# Tuning a minibinder against an excisionase-family protein

The starting design is an 81-residue helical minibinder that rests mainly by its second helix on the target, an excisionase-family DNA binding domain-containing protein from Sphingomonadaceae.

Target sequence, possibly one domain of the protein: MHDRLLPAVMSVAEFSAWARLGKTRIYEEIASGALKTFTVGRRRLIATADAHDWLARYQCARPALRLVGRA

Starting design: SLKDVGEKLLKEDLPPEEFAKAYKEIKSIFEAAIDDFEEDLKKGGGSDDAKEEAELIKDMKEILKNLAAKYKAKGLDPPDS

A model of the two together, with the target as the first chain:
């Protein structure tokens, strides 16, 4: 089995483990608009497709986007 | 930083409708982060992450307080918080 068998959605804690990124930085990415999330009831979740899109952009990103919230 | 995002919203001169939308989003994110970080601290936060998280809780709560005051001053309906 490949280690690409992921759930359809992740919690912030699960995304933290998956991306190996601290929760502080994750919430910064959410607040800037760089990481898409959604809520179901009182839960904030990250769709696995959006996590992959974020990772692709993160790997290619320079520190150069001057406007916070524009990916 | 989280602090910078909140402070930018405090300083921007946005139309009331745009401010209300941004406020609701930032409030949701900050409240989720505060809950998450407070839970981490309750489980025995003795790491470098715990120290950073504690400072961010303080900063985010301050920013939320100031944003709520700005939201109210604009004559908007405050969300439940």
């Amino acid at each position: 089995m490949h280690d690409r068998l992921l759930p359809a959605v992740m919690s912030v804690a699960e995304f933290s483990a998956w991306a190996r990124l601290g929760k502080t930085r994750i919430y910064e990415e959410i607040a800037s608009g760089a990481l898409k999330t959604f809520t179901v009831g009182r839960r904030r979740l990250i769709a696995t497709a959006d996590a992959h899109d974020w990772l692709a952009r993160y790997q290619c990103a320079r520190p150069a986007l001057r406007l916070v919230g524009r990916a | 930083s989280l602090k910078d995002v909140g402070e930018k919203l405090l300083k921007e001169d946005l139309p009331p409708e745009e401010f209300a939308k941004a406020y609701k989003e930032i409030k949701s994110i900050f409240e989720a982060a505060i809950d998450d970080f407070e839970e981490d601290l309750k489980k025995g936060g003795g790491s470098d992450d715990a120290k950073e998280e504690a400072e961010l809780i303080k900063d985010m709560k301050e920013i939320l307080k100031n944003l709520a005051a700005k939201y109210k001053a604009k004559g908007l309906d405050p969300p439940d918080s």

All structures and binding outcomes here are computed, and none has been checked by experiment.

Along the binder's second helix, A33, D36 and F37 gather around target Y27, with D36 hydrogen bonding to it. Binder D36 and D40 form salt bridges with target K23, binder I29 lies against target I30 and A31, and binder S28 hydrogen bonds to target R44. Elsewhere, binder L2 covers target Y27 and E28, binder V5 meets target A31, and binder L56 touches target T24.

1. Problem: What do S1F, K8N, A33L and D36E do to the starting design? Solution: Predicted affinity falls sharply, and no reliable pose emerges. Leucine may crowd target Y27 where alanine fits, while the longer glutamate may misplace the charge that pairs with target K23. Binder S1 and K8 have little or no contact to lose, though no substitution can be singled out.

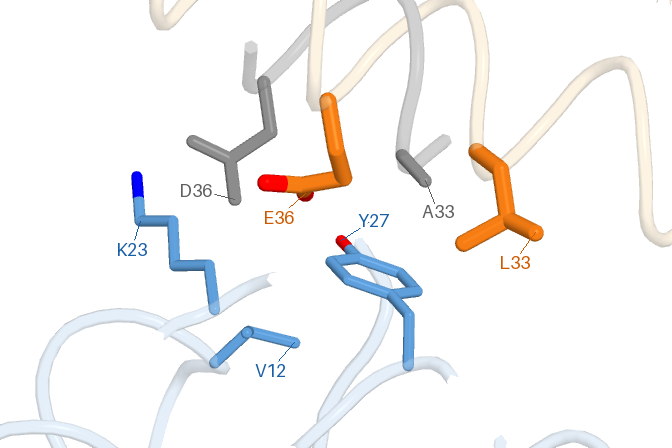
Binder D36E and A33L, with old side chains in gray, new ones in orange, and target V12, K23 and Y27 in blue. The close-ups each come from a single predicted structure, whose polar contacts are dashed; the text goes by what most predictions agree on, which may be fewer bonds.

2. Problem: How does the design respond to L2I, I26S, S28K and F37I? Solution: Predicted binding is reduced. With no dependable pose, the reasons are inferred: S28K puts a positive charge where serine bonds to the positive target R44, and the isoleucines may fit target Y27 less well. Binder I26 has no lasting target contact.

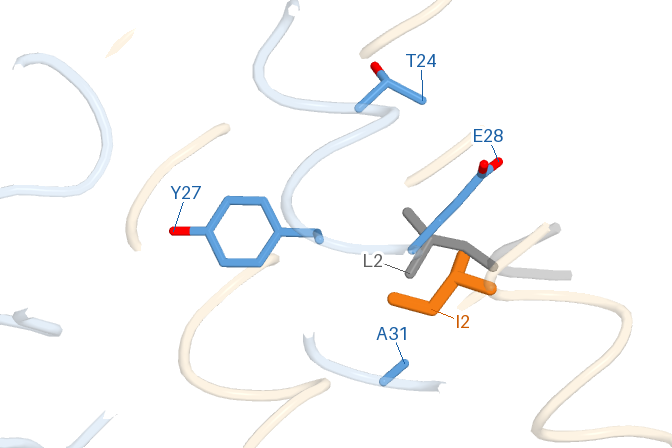
Binder L2I beside target T24, Y27, E28 and A31.

3. Problem: What follows from S28G, A33Q and D36N? Solution: The calculation strongly disfavors them and cannot place the binder with confidence. Asparagine resembles aspartate but lacks the charge for a salt bridge to target K23. Glycine removes the hydroxyl near target R44, and glutamine may be too long beside target Y27.

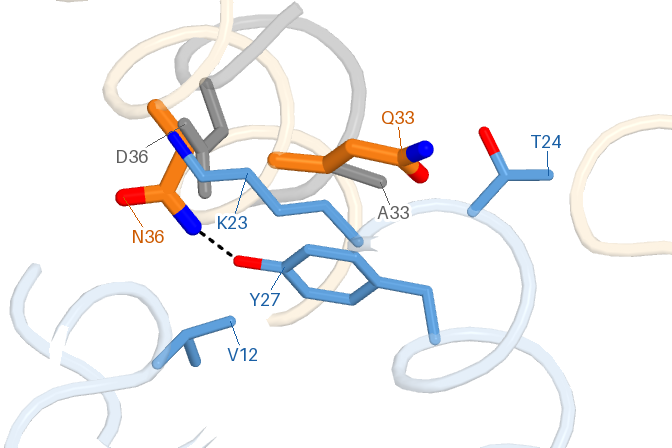
Binder D36N and A33Q near target K23, T24 and Y27.

4. Problem: Where do L2E, D36N, D40P and E52Y lead? Solution: Predicted binding is greatly reduced, leaving the pose uncertain. Both acidic partners of target K23 disappear, and proline probably distorts the second helix. Glutamate at binder position 2 may also repel target E28, while the original binder E52 only grazes target T24.

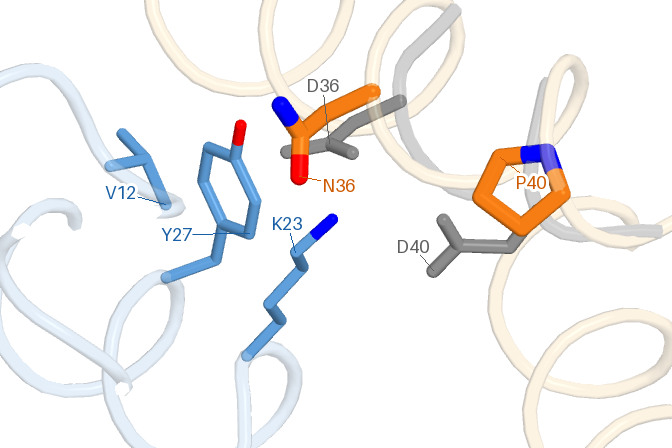
Binder D36N and D40P, overlaid on the earlier pose, with target V12, K23 and Y27.

5. Problem: What happens with L2Y, A32V, D36M and F37Y? Solution: Predicted affinity drops steeply, with no trustworthy pose to inspect. Each substitution enlarges a side chain near target Y27, so crowding is plausible. Methionine also cannot reproduce the salt bridge from binder D36 to target K23.

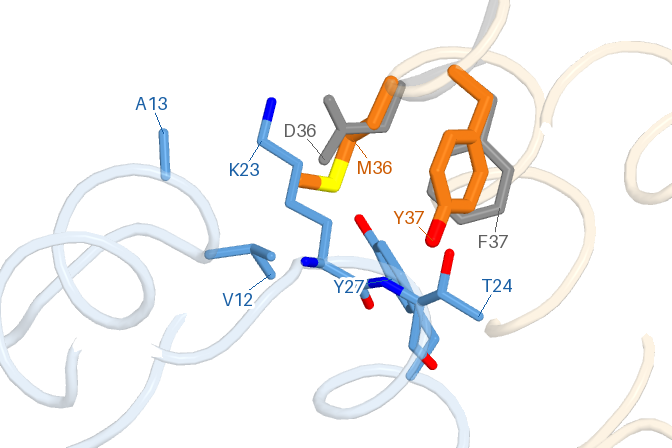
Binder F37Y and D36M, laid onto the earlier pose, near target K23, T24 and Y27.

6. Problem: How do S28Q, A32Y, F37L and D40Q fare? Solution: Predicted binding is essentially unchanged, so the starting design remains the running best. Binder Y32 lies against target Y27, R43 and R44, where alanine hardly reaches. Meanwhile, binder Q28 loses the hydrogen bond to target R44, binder L37 keeps target K23 and Y27 but releases T24, and binder Q40 trades the salt bridge to target K23 for a hydrogen bond and packing. Gains and losses may cancel.

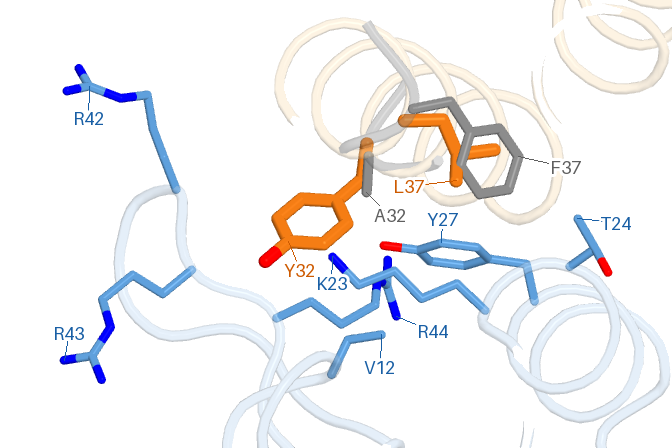
Binder A32Y and F37L among target K23, T24, Y27, R43 and R44.

7. Problem: What is the effect of S1H, I29L, F37H and E52N? Solution: The set is heavily disfavored by the calculation, and its placement is unresolved. Binder S1 and E52 only skim the target, which casts suspicion on the other positions. Leucine may fit target I30 and A31 differently, and histidine offers target Y27 a more polar neighbor than phenylalanine.

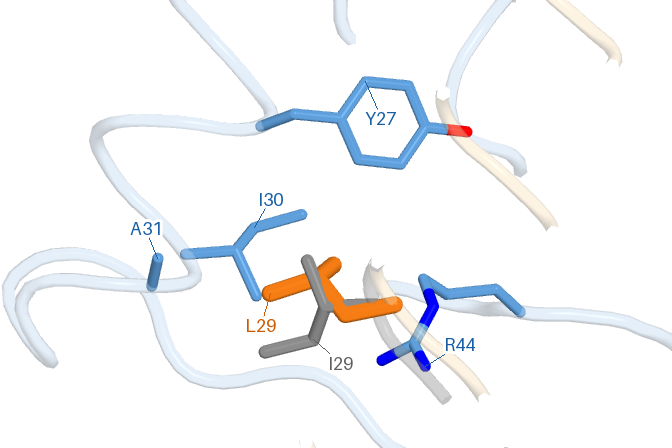
Binder I29L with target Y27, I30, A31 and R44.

8. Problem: What comes of V5H, S47G, A68L and K74M? Solution: Predicted affinity holds about level, and the substitutions are not kept. Binder H5 retains valine's contact with target A31 and also reaches target S32, without evident benefit. The other positions have no lasting target contact before or after.

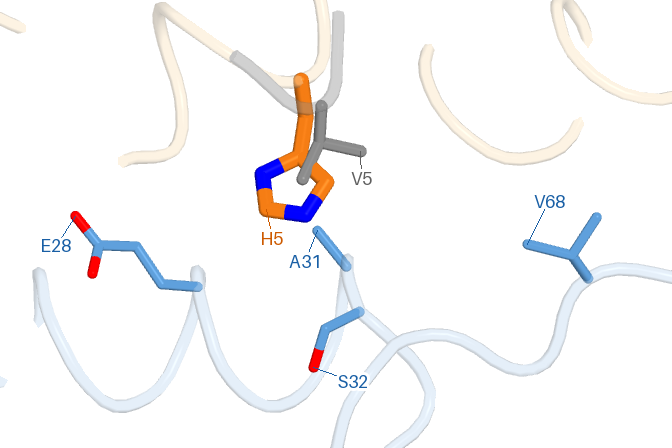
Binder V5H near target E28, A31, S32 and V68.

9. Problem: How do I29Q, A33V and F37A affect the design? Solution: Predicted binding is much reduced, and no convincing pose appears. Alanine removes the ring that covers target K23, T24 and Y27, while glutamine brings a polar group to the nonpolar target I30 and A31. Lost hydrophobic packing is a likely cause, perhaps compounded by valine crowding target Y27.

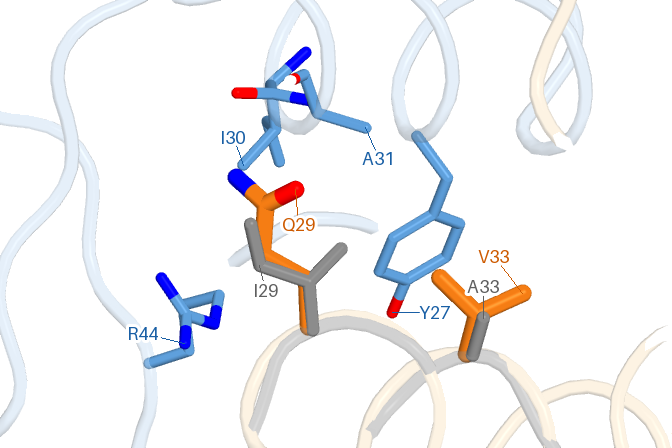
Binder I29Q and A33V, superimposed on the earlier pose, with target Y27, I30, A31 and R44.

10. Problem: What happens with V5P, K8R and A32S? Solution: Predicted affinity rises, making this variant the running best. Where alanine only brushes the target, binder S32 packs against and hydrogen bonds to target R44, and its backbone bonds to target Y27. Binder S28 also gains a backbone hydrogen bond to target R44. Binder P5 keeps the contact with target A31 and binder R8 has no lasting contact, so serine is the likeliest contributor, though it is not tested alone.

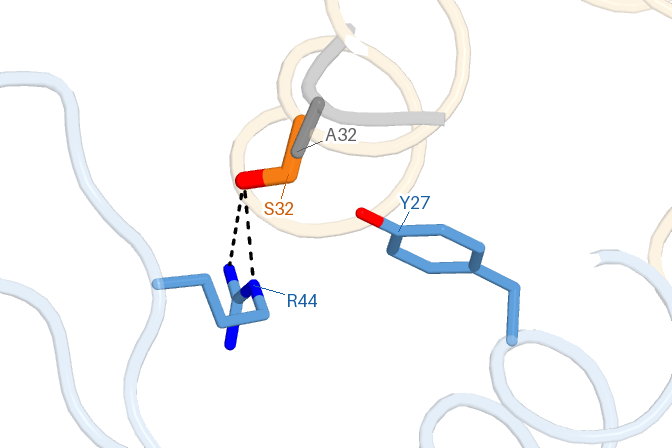
Binder A32S beside target Y27 and R44.

11. Problem: How does this running best respond to S32V, A33G and F37M? Solution: The calculation strongly disfavors the change. Binder V32 still touches target R44 but loses the hydrogen bonds to it and to target Y27, and binder S28 loses its backbone bond. Binder G33 scarcely reaches target Y27, and binder M37 gives up target K23 and Y27 to graze T24. Added packing of binder D40 against target K23 evidently cannot compensate.

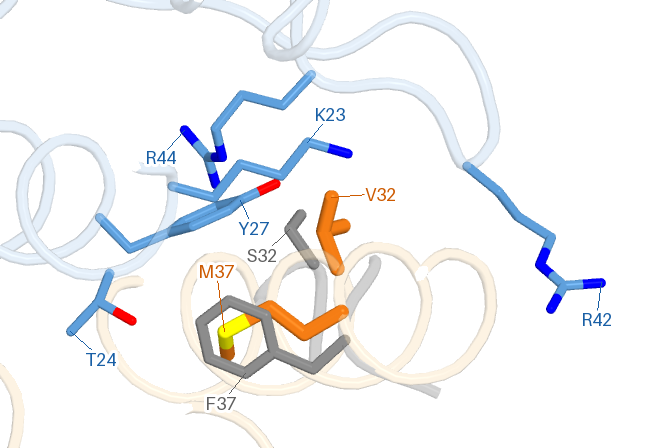
Binder S32V and F37M with target K23, T24, Y27 and R44.

12. Problem: What do S1F, P5Q, F37Y and E52R do? Solution: Predicted affinity falls a long way. Binder F1 gains packing against target E28, and binder Q5 retains target A31. However, binder Y37 loses target Y27, binder R52 loses the contact that glutamate makes with target T24 in the running best, and binder D36 loses its salt bridge to target K23. Disruption at the center seems to outweigh a gain at the edge.

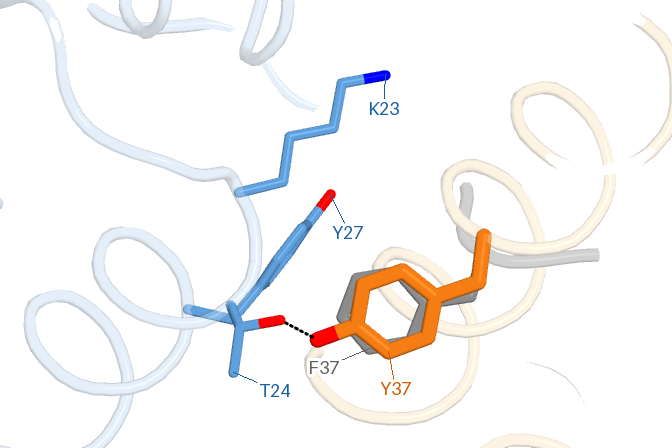
Binder F37Y near target K23, T24 and Y27.

13. Problem: Where do S1H, L2D, P5I and A33W lead? Solution: Predicted binding is reduced. Binder D2 touches target A31 but leaves Y27 and sets a negative charge near target E28, a plausible penalty. Binder L56 also loses target T24. The decline comes even though binder H1 hydrogen bonds to target E28, binder I5 keeps target A31, and binder W33 spans target T24 and Y27.

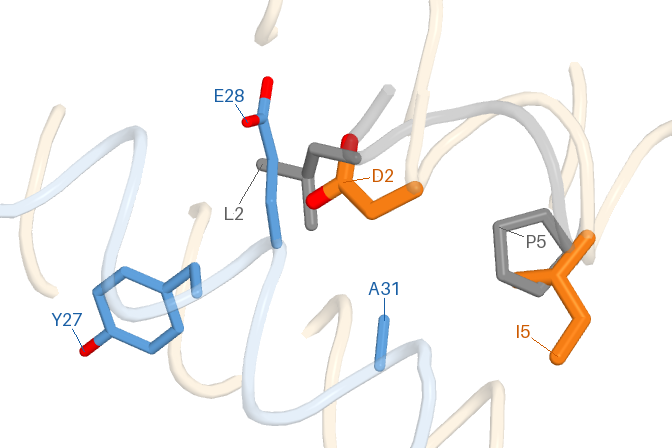
Binder L2D and P5I beside target Y27, E28 and A31.

14. Problem: What follows from S32T, D36N and E53L? Solution: Predicted affinity falls sharply, and the pose is in doubt. Threonine keeps a hydroxyl, and binder E53 has only a glancing contact with target T24 to lose. Removing the charge facing target K23 is therefore the leading suspect, although threonine's extra methyl could disturb the bond to target R44.

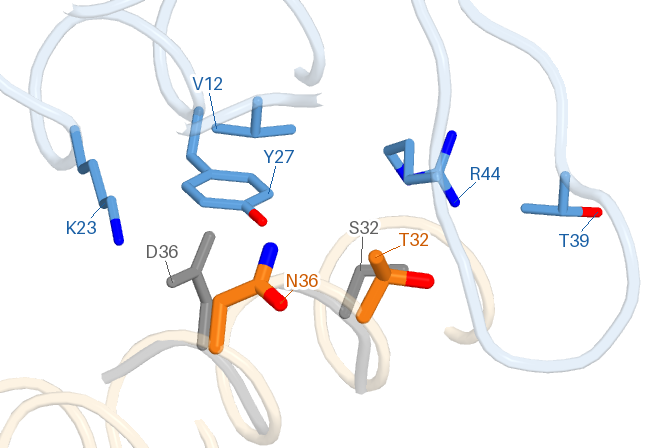
Binder D36N and S32T, overlaid on the earlier pose, with target K23, Y27 and R44.

15. Problem: How do S1E, L2I and D40Q fare? Solution: Predicted binding is greatly reduced, with no reliable placement. D40Q removes a salt bridge to target K23, but it is tolerated in the trial 6 combination, so it may not explain this alone. Glutamate near target E28 and altered packing from binder position 2 could contribute.

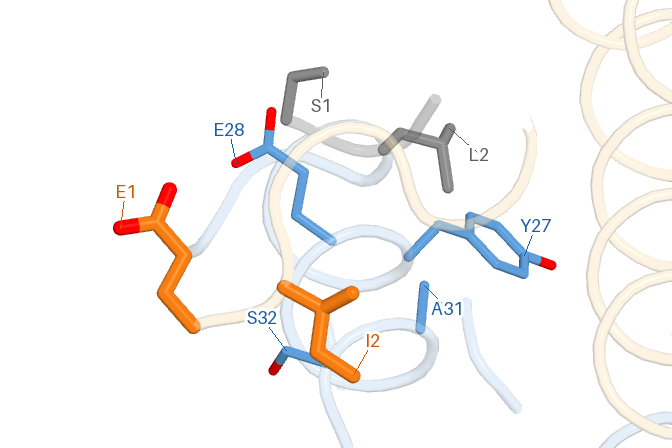
Binder L2I and S1E, laid onto the earlier pose, near target Y27, E28, A31 and S32.

16. Problem: What is the effect of E17D, E25H, I29V and Y71S? Solution: Predicted binding is improved, and all are carried forward. Unlike the glutamate it replaces, binder H25 engages the target, resting on I30 and hydrogen bonding to the backbone of I30 and A31. Binder V29 preserves isoleucine's contacts with that same patch, while binder positions 17 and 71 stay off the interface. Histidine probably helps, though its effect is not isolated.

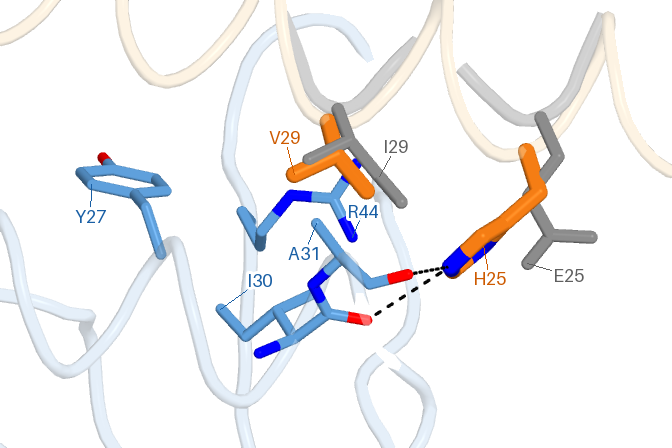
Binder I29V and E25H with target Y27, I30, A31 and R44.

The trial 16 design is the overall best, with predicted binding far above that of the start. It carries V5P, K8R, E17D, E25H, I29V, A32S and Y71S, and its interface is modelled with confidence.

Final design: SLKDPGERLLKEDLPPDEFAKAYKHIKSVFESAIDDFEEDLKKGGGSDDAKEEAELIKDMKEILKNLAAKSKAKGLDPPDS

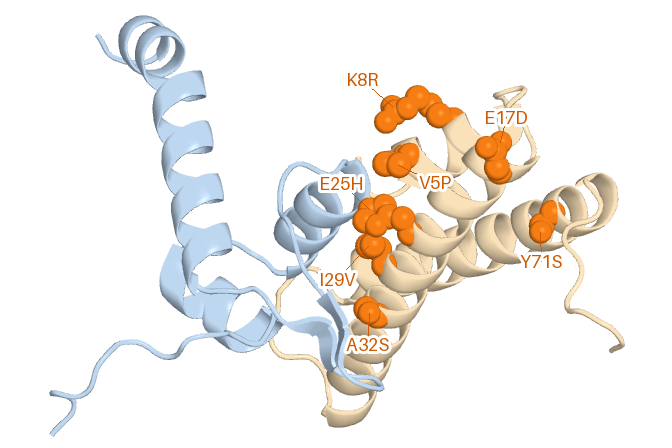
The final complex, with the target in pale blue, the binder in pale orange and side chains that differ from the start as orange spheres.

The predictions favor a binder that surrounds target Y27 and offers negative charge to target K23. Binder D36 does both, and every variant replacing it fares far worse, although always alongside other substitutions. Binder D40 adds a salt bridge but appears more negotiable. Around target Y27, the preferred binder residues are leucine at 2, a small alanine at 33 and phenylalanine at 37, where leucine is tolerated in one combination.

Beyond that center, the calculation favors serines at binder positions 28 and 32 to hydrogen bond with target R44. For target I30 and A31, it favors valine or isoleucine at binder position 29 and histidine at 25 to reach their backbone, while binder position 5, finally proline, keeps touching target A31 with varied side chains. The predictions argue against acids near target E28, polar replacements at binder positions 29 and 37, and changes that strip packing from target Y27 or remove the charge at binder position 36.